# A nanobody against the HigA antidote protein

The nanobody covers a patch of helices and an adjoining loop on a bacterial addiction module antidote protein of the HigA family. The patch mixes hydrophobic side chains with charged and polar ones.

Target sequence: MARKELAPVHPGEILLEEYLKPLNISQNKLGRDLGVPAQRINDIIKGKRSITVDTALRLARYFRTTPLFWLNLQTRYDLEMAEETRLVEKIKREVRLAS

Starting nanobody: EVQLVESGGGLVQPGGSLRLSCAASGFDFVVYAMSWVRQAPGKGLEWVAVIDGFAERIDYVDSVKGRFTISRDNAKKSLYLQMNSLRAEDTAVYYCARQRPGLGYGVDNFDVRGQGTLVTVSS

The two are predicted to dock like this:
Amino acid sequence: MARKELAPVHPGEILLEEYLKPLNISQNKLGRDLGVPAQRINDIIKGKRSITVDTALRLARYFRTTPLFWLNLQTRYDLEMAEETRLVEKIKREVRLAS
Amino acid sequence: EVQLVESGGGLVQPGGSLRLSCAASGFDFVVYAMSWVRQAPGKGLEWVAVIDGFAERIDYVDSVKGRFTISRDNAKKSLYLQMNSLRAEDTAVYYCARQRPGLGYGVDNFDVRGQGTLVTVSS
């Protein structure tokens, strides 16, 4: 039985593919409209920078989402990456259950 | 390919209940706000309810408030509509619809809908 397995999706890819491209908004325009340096937008889209509370609030205002929408996507990505990089296994070895 | 498949429609007496389901596939379900819309015979589409990706914002058309409950299960990629205290005016084909990101909610702002499921409320 063949099964497709998807790599964790960084919220920057969702921003690019589901918001910017369909709305024809460039990264530079987004930076100007959000009032942040374009490099911040670029780093998020490339998956090199996490969405912080500040960025989540700006995106939520601009795209009519909640701030938690973006933060939840970031948390989803971070937890999936922890599983992919075996961080969970490392922590199980290092941390005892509460007693 | 994006697919939305509704089920759970049927014939029910006034005052009765139905639970509609929508199975979603082919896209990252949680990214999208989802709506139920309906079309009564000979009428246009009416927006009924919306729920955002993490169920933080939920809204209903006034005529169904207190009677209908929208919900979603992101793990099962499923959208639901619990319809209680049904009335003859609720008779319609009900559609599951995916809302376009960034443009607000409404019948003008969805990009995919299913084939629909018929709900008939009659004695």

All structures and outcomes here are computed rather than measured, with a model's score for the interface standing in for binding. Numbering is sequential along each chain and follows no antibody scheme.

At the start, the binder's CDR1 loop meets target Ile14, Glu18 and Arg76. CDR2 covers the target loop from Arg64 to Thr66 and the helix after it, while CDR3 reaches target Tyr19, Leu23 and Arg64. Each mutant is made from, and compared with, the best design so far, called the template.

## Y32F

What happens when Tyr32 in the binder's CDR1 loses its hydroxyl?

Y32F ranks better and becomes the template. Tyr32 hydrogen-bonds to target Glu18, whereas Phe32 rests against it. That bond may not repay the cost of stripping water from the hydroxyl.

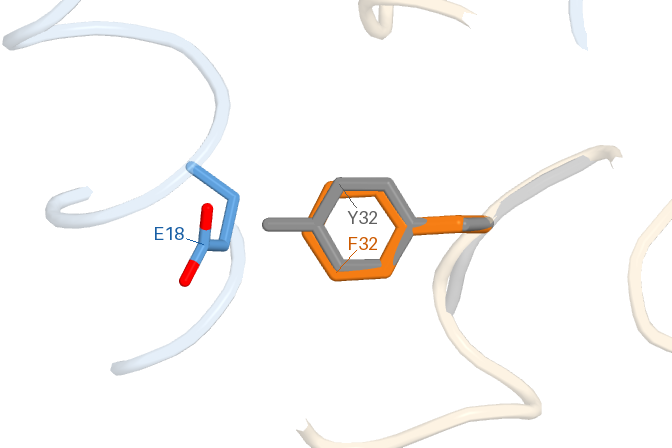
Y32F beside target Glu18, with the old side chain gray, the new one orange and the target blue. Only one of the repeated predictions is pictured each time, with dashes for its possible hydrogen bonds; the discussion ignores those that don't recur across predictions.

## V31G+G102V

How does the binder fare with glycine at CDR1 position 31 and valine at CDR3 position 102?

It ranks far worse. In the template, Val31 lies against target Ile14, and Gly102 grazes target Tyr19 and Phe63. The mutant cannot be placed reliably, so lost packing and new crowding are only possible explanations.

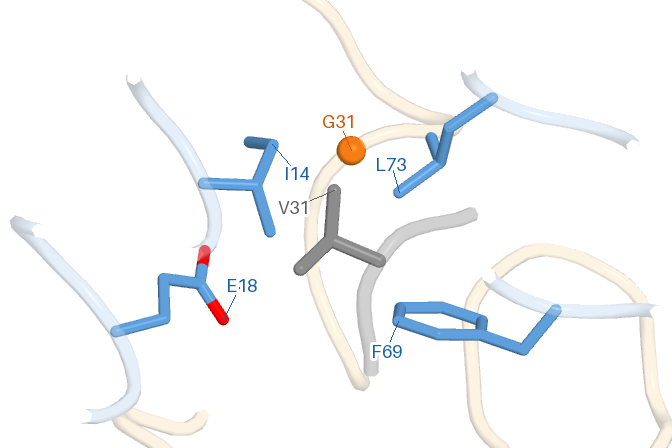
V31G with target Ile14, Glu18, Phe69 and Leu73.

## V31A+G104D

What if binder Val31 becomes alanine while Gly104 in CDR3 becomes aspartate?

Predicted affinity decreases sharply, and no dependable pose emerges. Alanine may be too short to reach target Ile14, or aspartate may distort the loop where Gly104 skims target Arg64.

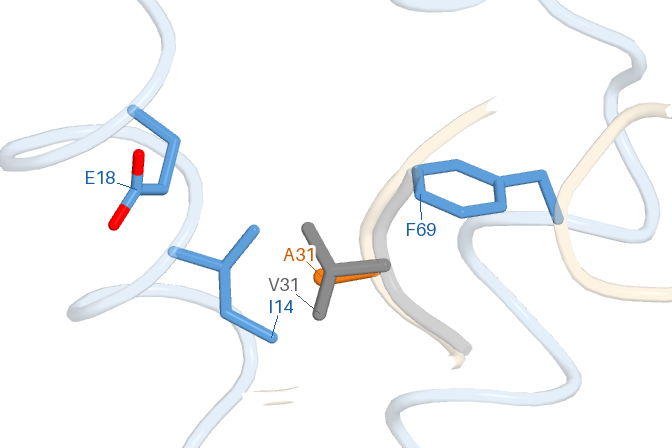
V31A with target Ile14, Glu18 and Phe69.

## G104P+Y105P

How do consecutive prolines in CDR3 compare with the template?

The mutant is superior by the score, and both changes are kept. Pro104 settles against target Arg64, which glycine only brushes, while position 105 has no lasting contact before or after. Added packing or a stiffer loop could be responsible, but neither change is tested alone.

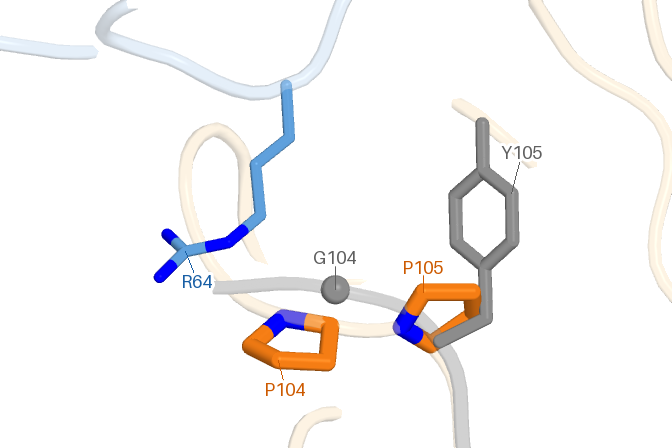
G104P+Y105P with target Arg64.

## V31L+R57S

What follows from lengthening binder Val31 and shortening Arg57 in CDR2?

The pair ranks far worse. Leu31 keeps target Ile14 and adds Leu73, but binder Phe32 loses target Glu18. Arg57 hydrogen-bonds to the backbone of target Arg64 and lies along Thr65 and Thr66, whereas Ser57 hardly reaches Thr66. These losses probably outweigh the added contact.

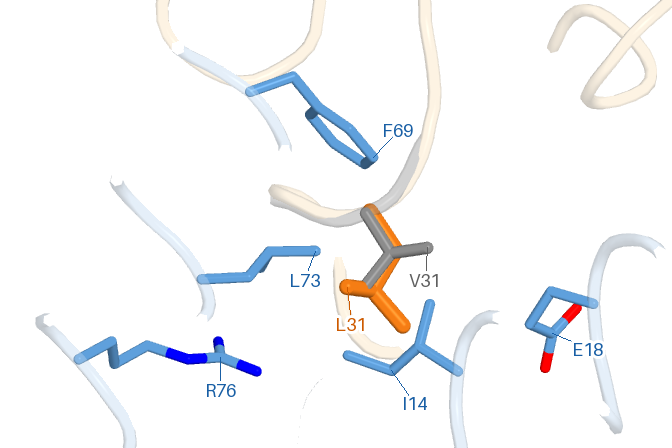
V31L with target Ile14, Glu18, Phe69, Leu73 and Arg76.

## D52G

What is the effect of removing the Asp52 side chain from CDR2?

Predicted affinity decreases. Its faint contact with target Thr66 disappears, and binder Arg57 no longer lies along target Thr65 and Thr66. This suggests that Asp52 helps to position its neighbour.

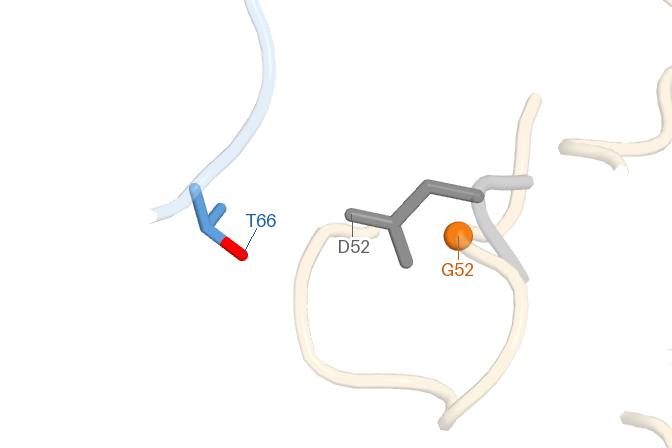
D52G with target Thr66.

## A33S+F110L

Where does a mutant with Ser33 in CDR1 and Leu110 in CDR3 rank?

It ranks better, and both changes join the template. Neither position touches the target steadily before or after, and binder Arg57 loses its packing against target Thr65. The contacts do not explain the gain.

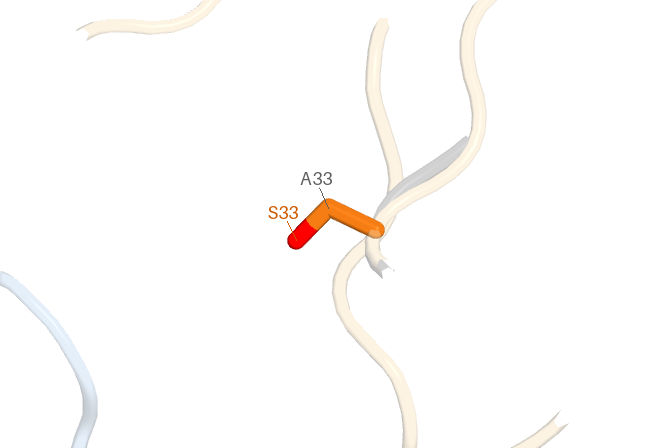
A33S, with no target residue close enough to draw.

## D28W+P101I

How do tryptophan at CDR1 position 28 and isoleucine at CDR3 position 101 perform together?

They are far inferior by the score. Asp28's salt bridge to target Arg76 gives way to tryptophan contacts with target Val9, Glu13, Ile14, Glu17 and Glu18. Ile101, like proline, meets target Glu18 and Tyr19.

Elsewhere, binder Val30 gains target Arg76 and binder Val31 gains target Glu18. However, binder Gly102 loses its backbone hydrogen bond to target Arg64, and binder Leu103 leaves target Leu23. Broader packing apparently cannot replace the lost interactions.

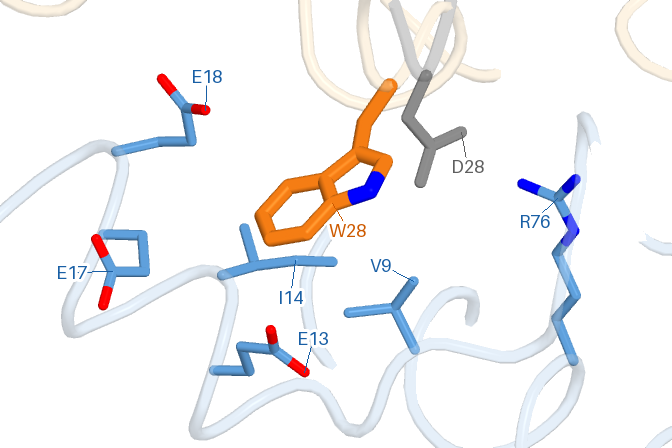
D28W with target Val9, Glu13, Ile14, Glu17, Glu18 and Arg76.

## P101F

What does an aromatic ring do at binder position 101?

P101F ranks far worse. Pro101 sits against target Glu18 and Tyr19, while the mutant's placement is uncertain. Proline's compact ring or restricted backbone may be what suits this spot.

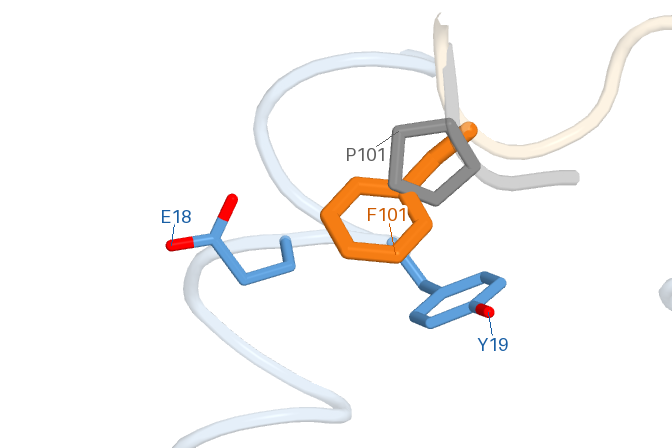
P101F with target Glu18 and Tyr19.

## F32Y

How does the present template respond when position 32 regains its hydroxyl?

Predicted affinity decreases, so Phe32 stays. A hydrogen bond to target Glu18 replaces the packing contact. The preference for phenylalanine thus holds in both backgrounds.

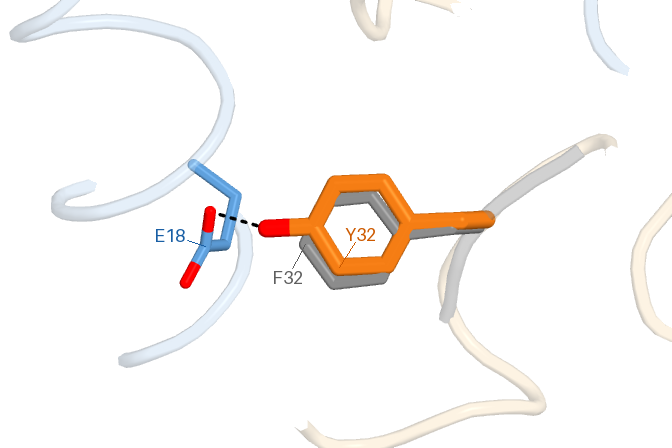
F32Y with target Glu18.

## G102Q+P104R

What comes of placing long polar side chains in CDR3?

The mutant is far inferior by the score. Gln102 contacts target Leu23 in place of glycine's backbone bond to target Arg64. Arg104 brings a positive charge near that same arginine, where proline fits snugly, so repulsion is plausible. Binder Pro101 and Leu103 also lose target Glu18 and Leu23, respectively.

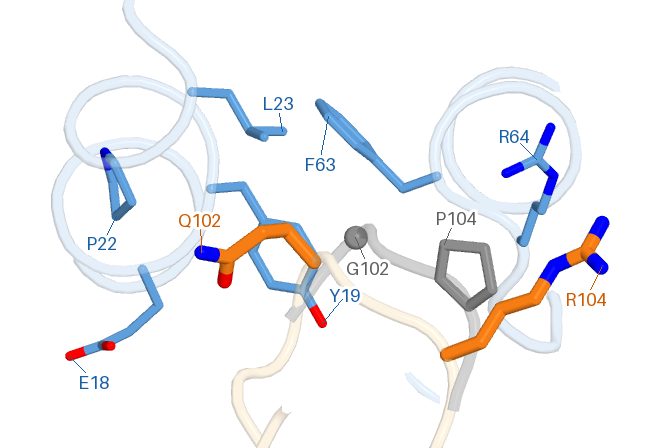
G102Q+P104R with target Glu18, Tyr19, Pro22, Leu23, Phe63 and Arg64.

## F54Y

What if Phe54 in CDR2 gains a hydroxyl?

Predicted affinity decreases greatly. Phe54 nestles among target Phe69, Asn72 and Leu73, but the mutant has no trustworthy pose. This largely hydrophobic site may lack room or a bonding partner for the hydroxyl.

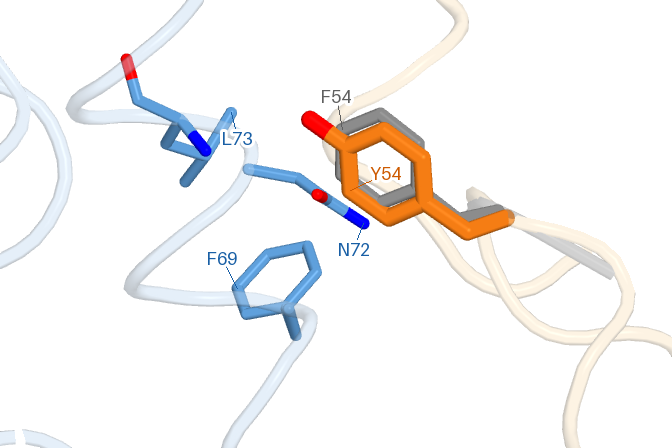
F54Y laid onto the template's pose, with target Phe69, Asn72 and Leu73.

## F32R+D52W

How does the binder rank with arginine at 32 and tryptophan at 52?

It ranks far worse. Phe32 lies against target Glu18, and Asp52 lightly touches target Thr66. Arginine could in principle pair with the glutamate, but no reliable pose supports this. Either the lost ring or tryptophan's bulk might be responsible.

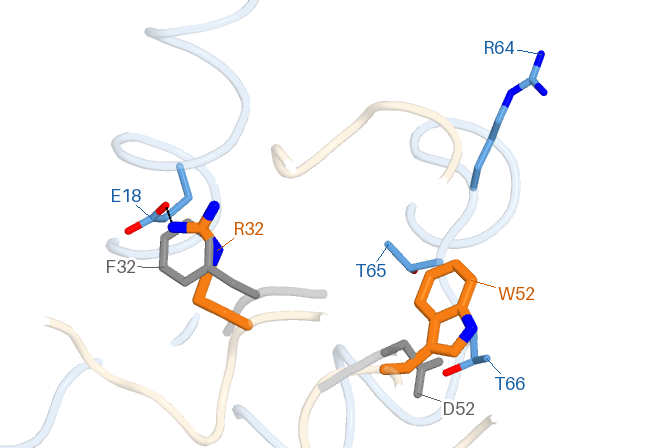
F32R+D52W with target Glu18, Arg64, Thr65 and Thr66.

## F54L+R57I

What happens when CDR2 positions 54 and 57 both turn aliphatic?

There is a large decrease in predicted affinity. Leu54 meets target Thr66 and Leu68 instead of Phe69, Asn72 and Leu73. In this template, Arg57 bonds to the backbone of target Thr65 and leans on Thr66, whereas Ile57 merely grazes target Arg64. Binder Pro101 also loses target Glu18, suggesting a wider shift.

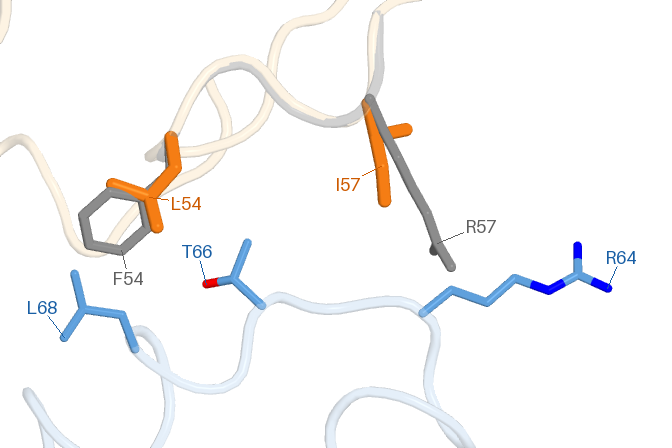
F54L+R57I with the old binder laid onto the new pose, beside target Arg64, Thr66 and Leu68.

## V30W+L103W

How do tryptophans at CDR1 position 30 and CDR3 position 103 fare?

They rank far worse, and the binder's position is unresolved. In the template, Val30 skims target Phe69, Leu73 and Arg76, and Leu103 rests on target Leu23. Either site may be too tight for tryptophan.

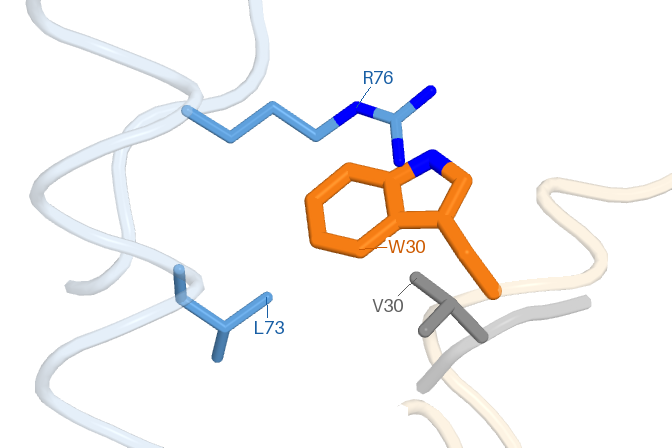
V30W with target Leu73 and Arg76.

## E56L

What results from replacing Glu56 in CDR2 with leucine?

E56L is far inferior by the score and cannot be confidently positioned. Glu56 hydrogen-bonds to target Thr66 and lies against Thr66 and Leu68. Leucine's side chain cannot make that bond, which may explain the drop.

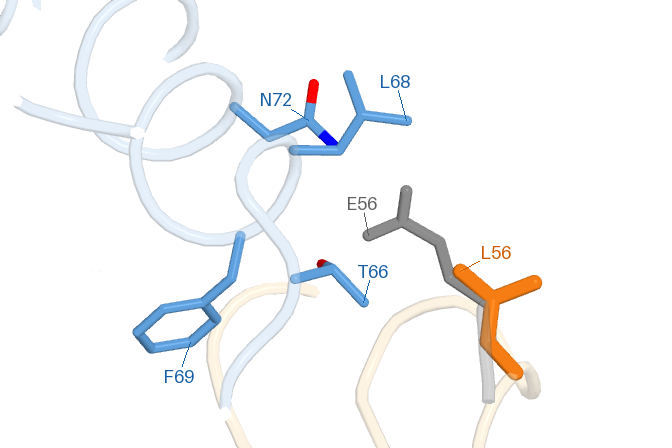
E56L with target Thr66, Leu68, Phe69 and Asn72.

## Y32F+A33S+G104P+Y105P+F110L

The best design overall carries these changes. It ranks far better than the start, and its predicted interface is moderately confident.

Final sequence: EVQLVESGGGLVQPGGSLRLSCAASGFDFVVFSMSWVRQAPGKGLEWVAVIDGFAERIDYVDSVKGRFTISRDNAKKSLYLQMNSLRAEDTAVYYCARQRPGLPPGVDNLDVRGQGTLVTVSS

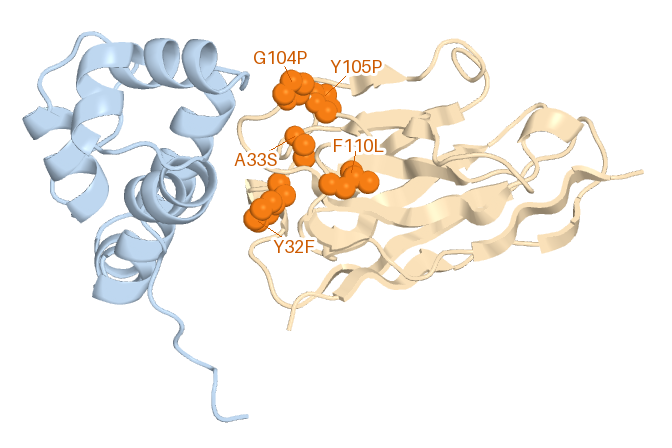
The final complex, with the target pale blue, the binder pale orange and side chains that differ from the start as orange spheres.

## What this target wants from a binder

In CDR1, the predictions favor Asp28 opposite target Arg76, Val31 against target Ile14, and phenylalanine over tyrosine at 32 beside target Glu18. In CDR2, they favor Phe54 against target Phe69, Asn72 and Leu73, with polar Glu56 and Arg57 bonding to the target loop and Asp52 apparently in support.

In CDR3, they favor compact residues: Pro101 at target Glu18 and Tyr19, and Gly102 and Pro104 at target Arg64, alongside hydrophobic Leu103 on target Leu23. Binder Ser33, Pro105 and Leu110 are kept without steady contacts. Only positions 32, 52, 54, 56 and 101 are tested singly, so the other preferences are less certain.

The predictions argue against ring hydroxyls at binder positions 32 and 54, added bulk at 101 to 103, positive charge beside target Arg64, and trading the polar contacts of 28, 56 or 57 for hydrophobic ones.